# Nanobody substitutions against a Bacillus 8-oxo-dGTP diphosphatase

Target, 8-oxo-dGTP diphosphatase from Bacillus: MTIPSYKLSVAICVLNKKGEILLVKNKIRGWEFPGGYVDYGETIGEAAVREVKEETGTDIRLTRFLGFEQNIEKQTLISIFEGVHLRGELKKSNETLDVGYFSETLAQQKITRPVYKERIRRCLNPAMIPFSIYYINN

Starting nanobody, numbered sequentially along the chain: EVQLQASGGGLVQAGGSLRLSCAASRSLDDFLFMGWYRQAPGKQRELVASIIVNDRTSYPDSVKGRFAISRDNAENTVYLQMNSLKPEDTAVYYCNTFGEGEGDFWGQGTQVTVSS

The predicted pose of the binder on its target:
Amino acid sequence: MTIPSYKLSVAICVLNKKGEILLVKNKIRGWEFPGGYVDYGETIGEAAVREVKEETGTDIRLTRFLGFEQNIEKQTLISIFEGVHLRGELKKSNETLDVGYFSETLAQQKITRPVYKERIRRCLNPAMIPFSIYYINN
Amino acid sequence: EVQLQASGGGLVQAGGSLRLSCAASRSLDDFLFMGWYRQAPGKQRELVASIIVNDRTSYPDSVKGRFAISRDNAENTVYLQMNSLKPEDTAVYYCNTFGEGEGDFWGQGTQVTVSS
């Protein structure tokens, strides 16, 4: 008997002192929040800090939980956090094309996937936090 | 080497109000996070208000709409306005900050007691 399973991942809305949003450029998906899968043996929060460090070279501190997204097609539950930039110079990883901090306006211009545009809008709107949303097609 | 002085606690009847103050020894612009925590006897310490970059504020459901965090950069002071107080708000209240490359700084607690 096979028990259904979902992959667990994180995405992080990281803000710097200027209130700019950290994005990474994925080869296939384009600009997005830093994030990735939660490894065995770590907490969801530990994964969030680790993924930001690996993908961007920055140390962050998580400040609150923002919500869940459920990707039905990819069988993934995405836990989304707010964090603030502590230290470190931006460095892209081998798997990313670019990394940067952007104003909300510029971030919306750079992000091409509608799901990711909506993600930023929800994360920045206190009235929508915490959120629990799903999408079937991506 | 940041000093935080919390004050404004006291005894108040249910439905009343108090304003807590947390005076910092340096500019509030040095901090990434400023928050108020509370701890009642036998309970875990809980965050009840926070303010971060761009003055983004956050509150748990237990106090949302009743508590408001604010800051006064000229006085290097963070405030917690507490309205519609309930006996369950009785606790020692602590202010906390952190900044770039620095650990957490904590104020001394200030007791808030809400009588029925």

All structures and binding effects described here were predicted by computation, and none was measured at the bench.

## F98D

In the starting design, CDR3 residue Phe98 rested against the target's Arg61, Val84 and Leu86. Replacing it with aspartate was predicted to diminish binding sharply. The candidate had no reliable docked position. Although an acid might pair with the target's Arg61, a short, charged side chain was probably a poor neighbor for the nonpolar Val84 and Leu86.

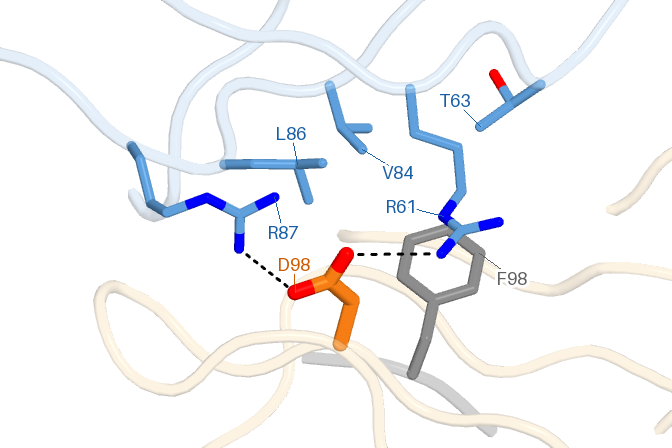
F98D is shown near the target's Arg61, Val84 and Leu86, with the old side chain gray, the new one orange and target residues blue. Throughout, dashed lines are the polar contacts of just the one model drawn; the text counts only contacts that most of the models share.

## V53F

Val53, in CDR2, lay against the target's Leu15 and Lys17. With phenylalanine there, the candidate was predicted to bind worse than the starting design. The ring kept those partners and also reached the target's Asn16 and Val84, but the binder's Ile52 lost contact with target Glu82. The extra bulk may have nudged the loop out of its better fit.

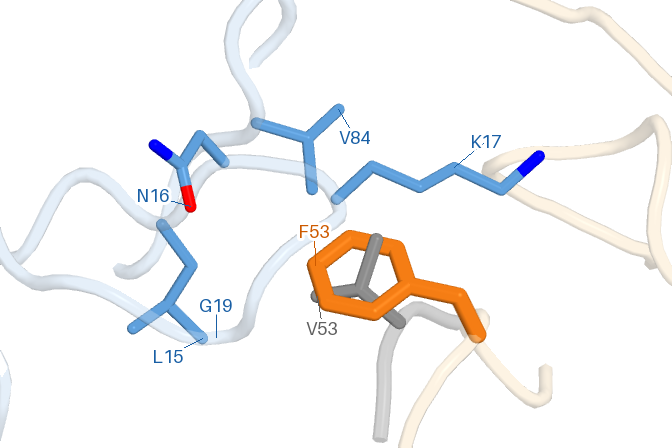
V53F is shown with the target's Leu15, Asn16, Lys17, Gly19 and Val84.

## S58N

Ser58 of CDR2 touched the target's Arg64, a strand residue. The predicted effect of changing it to asparagine was positive, and this candidate became the current lead.

Asn58 still lay against target Arg64, and the gains appeared elsewhere in CDR2. The binder's Val53 reached target Gly19, while its Asn54 formed hydrogen bonds to the target's Gly19 backbone and Glu104. The longer, neutral amide may have seated the loop more favorably.

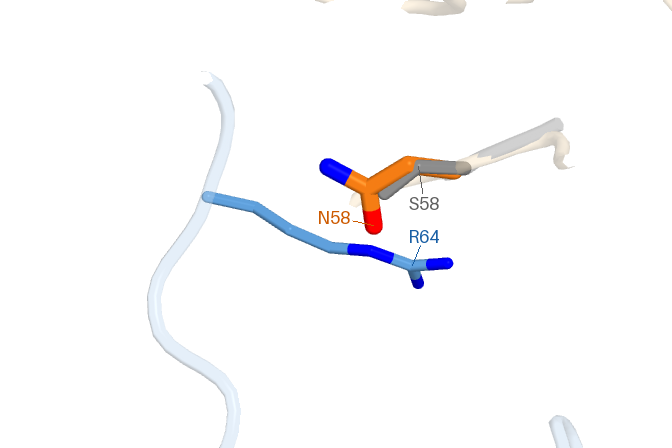
S58N is shown beside the target's Arg64.

## F33T

Phe33, in CDR1, only grazed the target's Thr63. Substituting threonine made the candidate much less likely to bind than the current lead, by the model. No dependable complex emerged. So light a contact did not explain the loss, though the ring may have supported the binder's own loops.

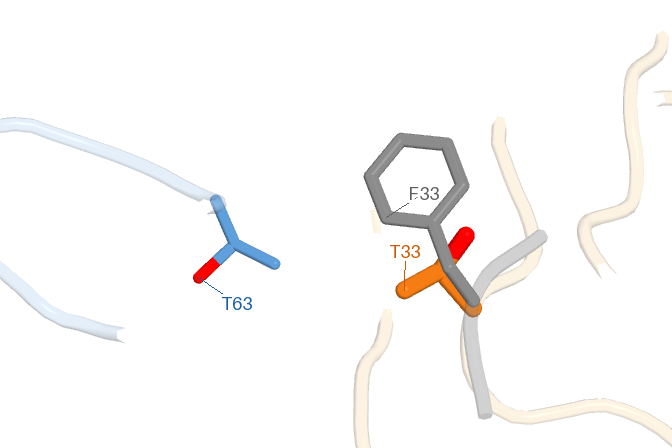
F33T is shown near the target's Thr63.

## F33D

The same Phe33, with its marginal contact to target Thr63, was next changed to aspartate. The predicted effect was strongly negative.

Asp33 formed a salt bridge with the target's Arg61. However, the binder's Asp29 lost its backbone hydrogen bond to target Lys17, and Asn54 lost its bonds to target Gly19 and Glu104. A new charge pair apparently could not make up for removing the ring.

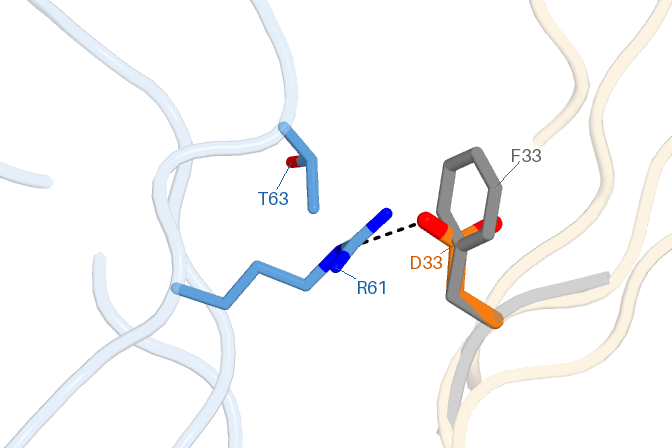
F33D is shown with the target's Arg61 and Thr63.

## R56H

Arg56 of CDR2 made a salt bridge with the target's Glu82 and a hydrogen bond to the backbone of helix residue Cys123, despite lying near the target's positively charged Arg64. The histidine candidate was inferior to the current lead by the score.

His56 bonded to the target's Leu124 backbone and lay against Leu124 and Pro126. The salt bridge was gone, as were the binder's contacts with target Gly19. Pairing with Glu82 was probably worth more than relief from the nearby like charge.

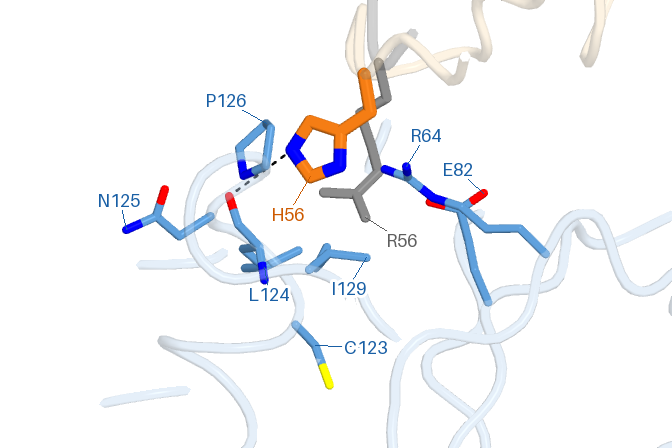
R56H is shown with the target's Arg64, Glu82, Cys123, Leu124 and Pro126.

## V53S and R56K

This candidate combined two CDR2 substitutions. Val53, which touched the target's Leu15, Lys17 and Gly19, became serine, and Arg56, the partner of target Glu82 and Cys123, became lysine. The pair was predicted to bind far worse than the current lead.

The model could not place the binder with confidence. Serine offered less nonpolar surface, and lysine kept the charge without arginine's broad hydrogen-bonding group. Either or both could have been responsible.

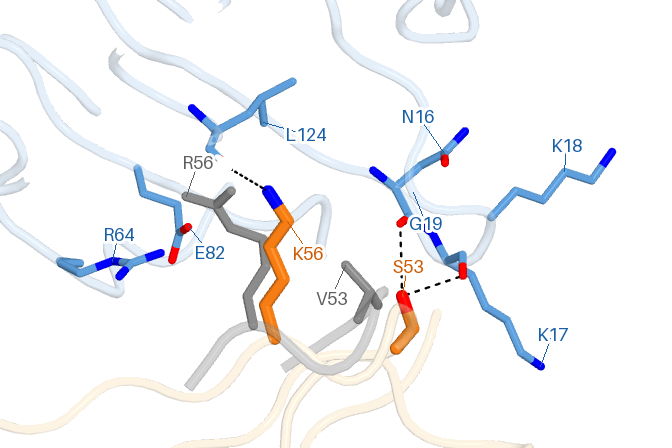
V53S and R56K are shown with target residues including Lys17, Gly19, Arg64 and Glu82.

## L32M

Leu32, in CDR1, sat against the target's Lys17, Val84 and Leu86. Methionine at this position was predicted to boost binding, so it joined S58N in the current lead.

Met32 kept target Lys17 and Val84 and touched Asn16 in place of Leu86. Meanwhile, the binder's Gly101 gained a backbone-to-backbone hydrogen bond with target Leu86. The flexible, unbranched side chain may have preserved nonpolar contact while letting CDR3 settle against that strand.

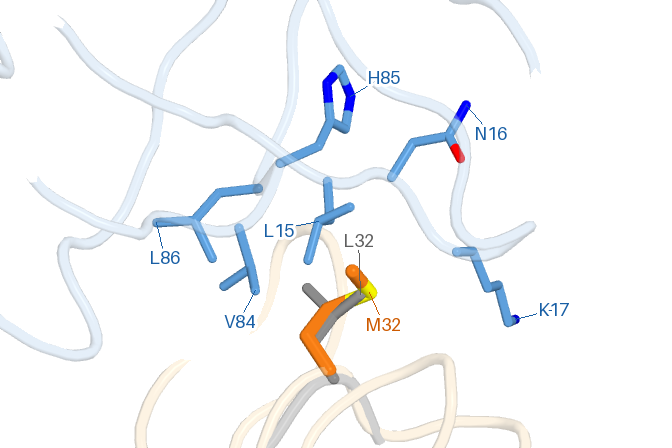
L32M is shown with target residues including Asn16, Lys17, Val84 and Leu86.

## D29Y

Asp29 of CDR1 had been seen hydrogen bonding through its backbone to the target's Lys17. Changing it to tyrosine left predicted binding essentially level, and the current lead was kept.

Tyr29 only brushed target Lys17, which gained a salt bridge from the binder's Glu100. The binder's Asn54 also came to rest against target Gly19. Position 29 seemed too peripheral for its side chain to matter much.

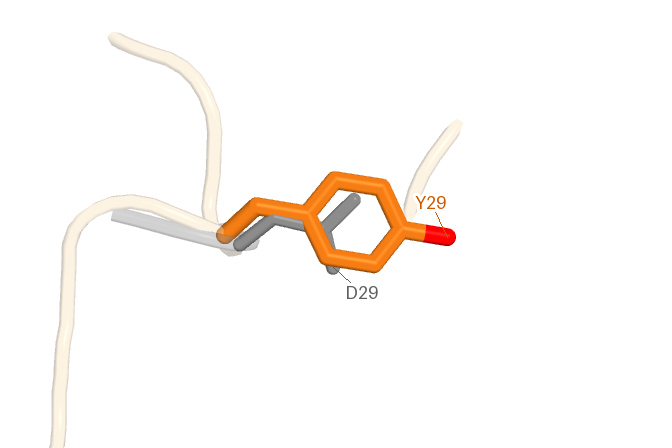
D29Y is shown with no target residue close enough to be drawn.

## R56Y

Arg56, which linked the binder to the target's Glu82 and the Cys123 backbone, was replaced with tyrosine. By the model, this candidate was far less likely to bind than the current lead.

Like histidine, Tyr56 touched the target's Leu124 and bonded to its backbone. The binder also lost the contact of Val53 with target Gly19 and the bond from Asn54 to target Glu104. An uncharged ring could reach the helix, but it apparently could not stand in for the salt bridge.

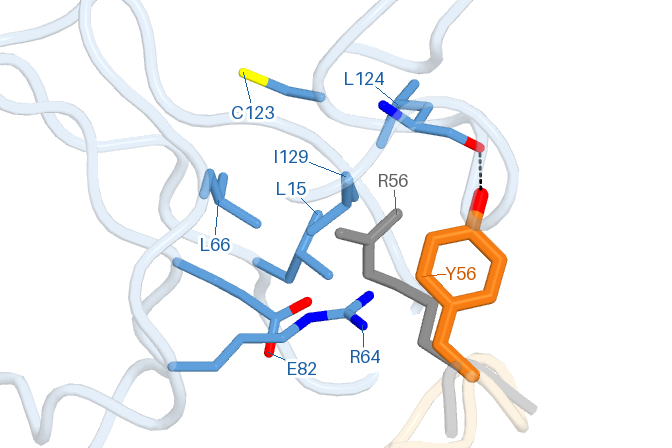
R56Y is shown with target residues including Arg64, Glu82, Cys123 and Leu124.

## F33V and V53I

Phe33, at the fringe of target Thr63, became valine, while Val53, against target Leu15, Lys17 and Gly19, became isoleucine. Together the substitutions were predicted to diminish binding greatly.

Both new side chains touched the target's Val84, and Ile53 kept Leu15 but left Lys17 and Gly19. The binder's Tyr37 and Asn96 gained hydrogen bonds to target Arg61, while Asn54 lost its bonds and Glu100 left target Leu86. The earlier Phe33 candidates made loss of the ring a plausible cause, but V53I was never tested alone.

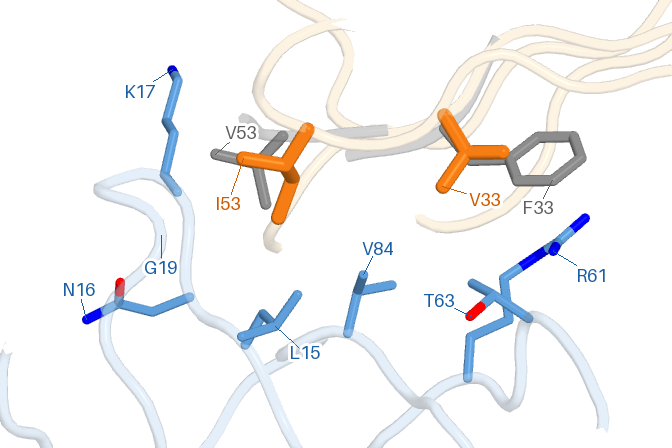
F33V and V53I are shown with target residues including Leu15, Lys17, Thr63 and Val84.

## N58D

Asn58, lying against the target's Arg64, was exchanged for the similarly shaped but negative aspartate. The predicted effect was negative, so asparagine stayed.

Asp58 kept the contact and added a salt bridge to target Arg64, while the binder's Asn54 lost its bonds to target Gly19 and Glu104. The new pair may have shifted CDR2, or gained too little to repay stripping water from its charges.

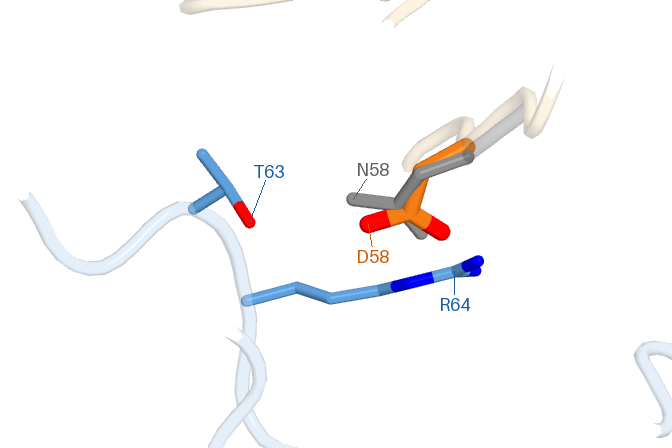
N58D is shown with the target's Thr63 and Arg64.

## N58S

Here Asn58, the neighbor of target Arg64, reverted to the original serine with Met32 in place. This candidate was predicted to bind worse than the current lead.

Ser58 still touched target Arg64, but the bond between the binder's Asn54 and target Glu104 disappeared. The result supported a preference for the neutral amide, although the contacts at position 58 itself did not reveal why.

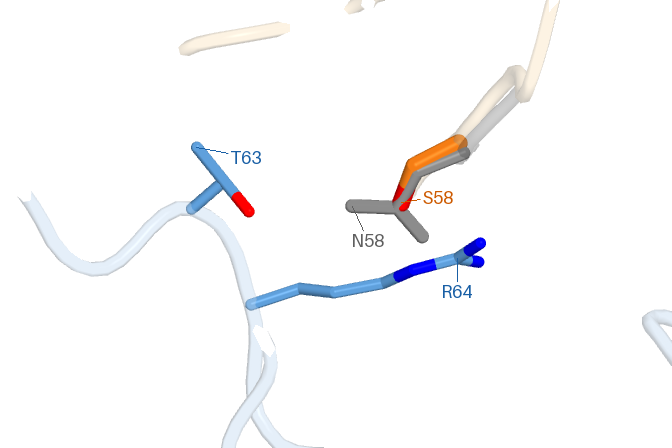
N58S is shown next to the target's Thr63 and Arg64.

## N54W and T57W

Two CDR2 residues became tryptophan: Asn54, which bonded to the target's Gly19 backbone and Glu104, and Thr57, whose backbone bonded to target Arg64. The candidate was far inferior by the score.

Trp54 found no stable partner on the target, and Trp57 kept only the existing backbone bond. The large rings added no contact and may have strained the loop, but their separate effects were unknown.

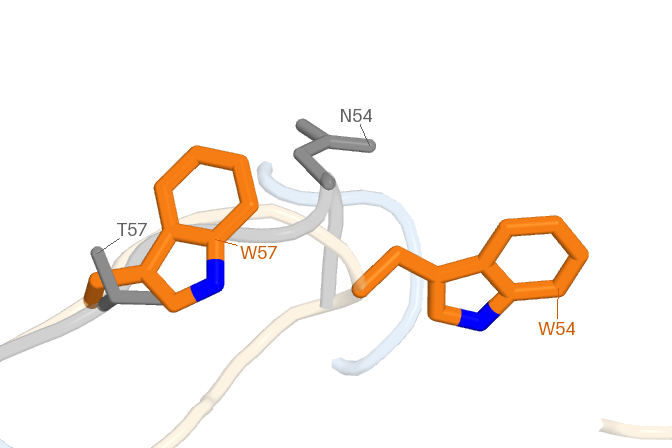
N54W and T57W are shown with the old binder laid onto the new pose and no target residue near enough to draw.

## T57V and F98Q

Thr57, with its backbone bond to target Arg64, became valine. Phe98, against target Arg61, Val84 and Leu86, became glutamine. This candidate was more likely to bind, by the model, and both substitutions entered the current lead.

Val57 kept the backbone bond. Gln98 hydrogen bonded to target Arg61 and still touched Leu86, which suggested that a longer, neutral side chain could serve both neighbors where aspartate had not. The binder's Phe33 and framework Tyr37 also engaged target Arg61, and Asn58 gained a hydrogen bond to target Arg64.

The binder's Glu100 left target Leu86, and Asn54 lost its bonds to target Gly19 and Glu104, so those were evidently dispensable. Neither substitution was tested alone, and the credit could not be divided.

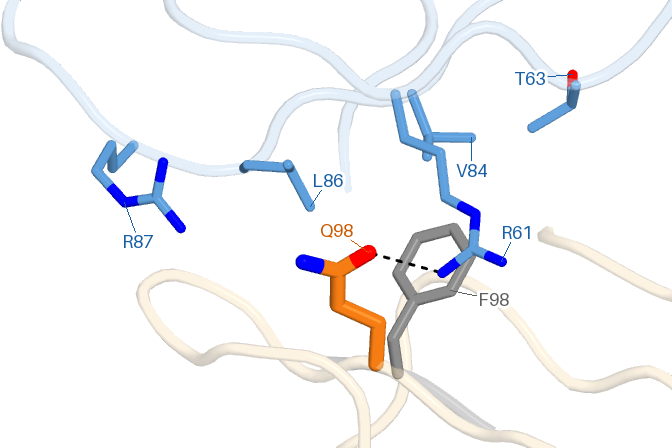
F98Q is shown with the target's Arg61, Thr63, Val84, Leu86 and Arg87.

## R56Y with Val57 and Gln98 present

In the updated lead, Arg56 still held the target's Glu82 and Cys123 backbone, and it was again changed to tyrosine. The substitution was predicted to diminish binding severely. This time no trustworthy binding mode was found, suggesting that the added bonds to the target's arginines could not compensate for the lost salt bridge.

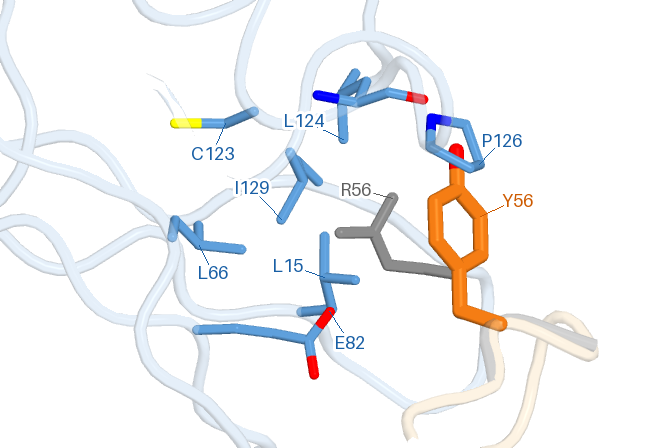
R56Y is laid onto the earlier design's pose, with target residues including Glu82, Cys123 and Leu124.

## D29G

Asp29, by now only skimming the target's Lys17, was changed to glycine. Predicted binding was about the same, and the current lead was retained. Gly29 made the same faint contact. Since neither a large ring nor removal of the side chain mattered, this position probably contributed little.

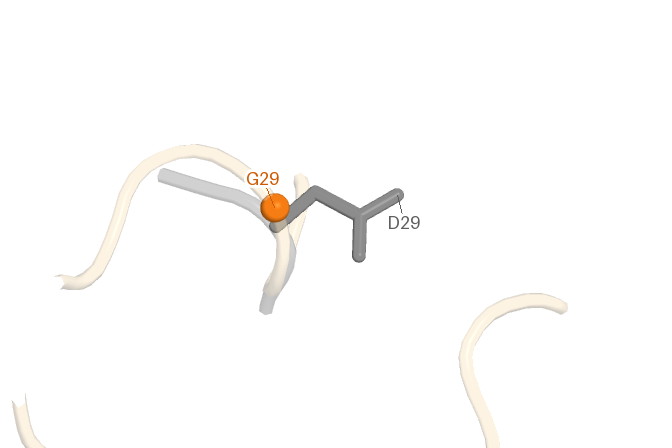
D29G is shown without target residues, none being close enough to draw.

## F33P

Phe33, which now lay against the target's Arg61 and Thr63, was replaced with proline. The candidate was predicted to bind much worse than the current lead. Its placement on the target was uncertain. Proline removed the aromatic ring and restricted the backbone, and either change could have disturbed CDR1.

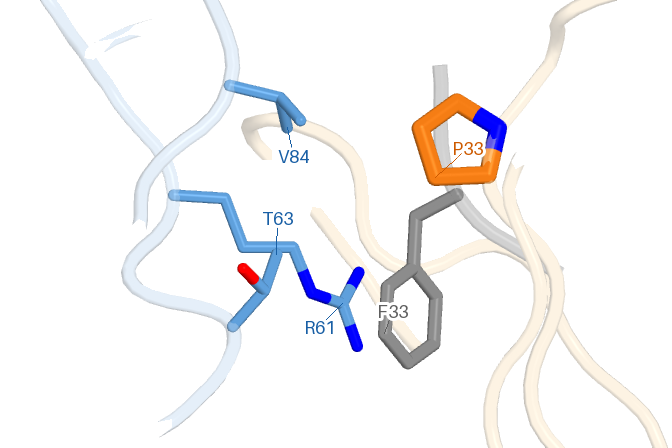
F33P is laid onto the earlier design's pose, with the target's Arg61, Thr63 and Val84.

## The final design and what the target favors

The best design carried L32M, T57V, S58N and F98Q. It was predicted to bind far better than the starting nanobody, with a confidently modelled interface.

Final sequence: EVQLQASGGGLVQAGGSLRLSCAASRSLDDFMFMGWYRQAPGKQRELVASIIVNDRVNYPDSVKGRFAISRDNAENTVYLQMNSLKPEDTAVYYCNTQGEGEGDFWGQGTQVTVSS

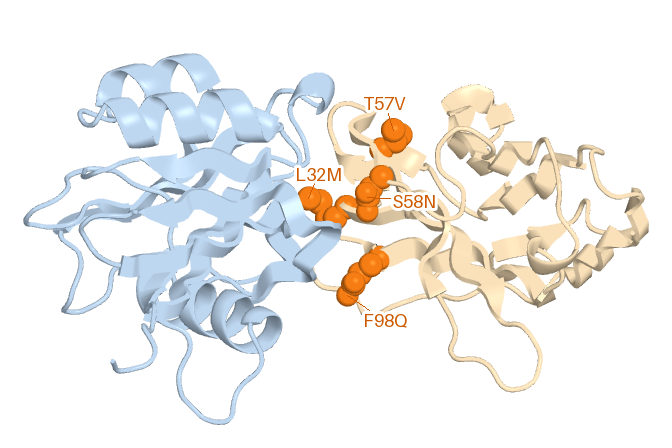
The final complex is shown with the target pale blue, the binder pale orange and the side chains that differ from the start as orange spheres.

The predictions favored neutral hydrogen-bonding side chains facing the target's arginines. Target Arg61 was held by the binder's Tyr37, Asn96 and Gln98, alongside an existing salt bridge from Asp104. Target Arg64 was met by Asn58 and the backbone of Val57. The binder's Arg56 supplied the positive charge for target Glu82 and bonded to the Cys123 backbone.

The target's patch around Leu15, Lys17 and Val84 suited moderately sized nonpolar residues, namely the binder's Met32, Ile52 and Val53. Phenylalanine was favored at binder position 33, where every candidate lacking it fared far worse. CDR3 residues Glu100 to Glu102 ran along the target's His85 to Arg87, largely through backbone bonds, while binder position 29 tolerated very different residues.

The predictions argued against replacing the binder's Phe33 or Arg56, placing a ring at position 53, or putting tryptophans at 54 and 57 together. They also disfavored aspartate at positions 33, 58 and 98, even where it formed a salt bridge with a target arginine.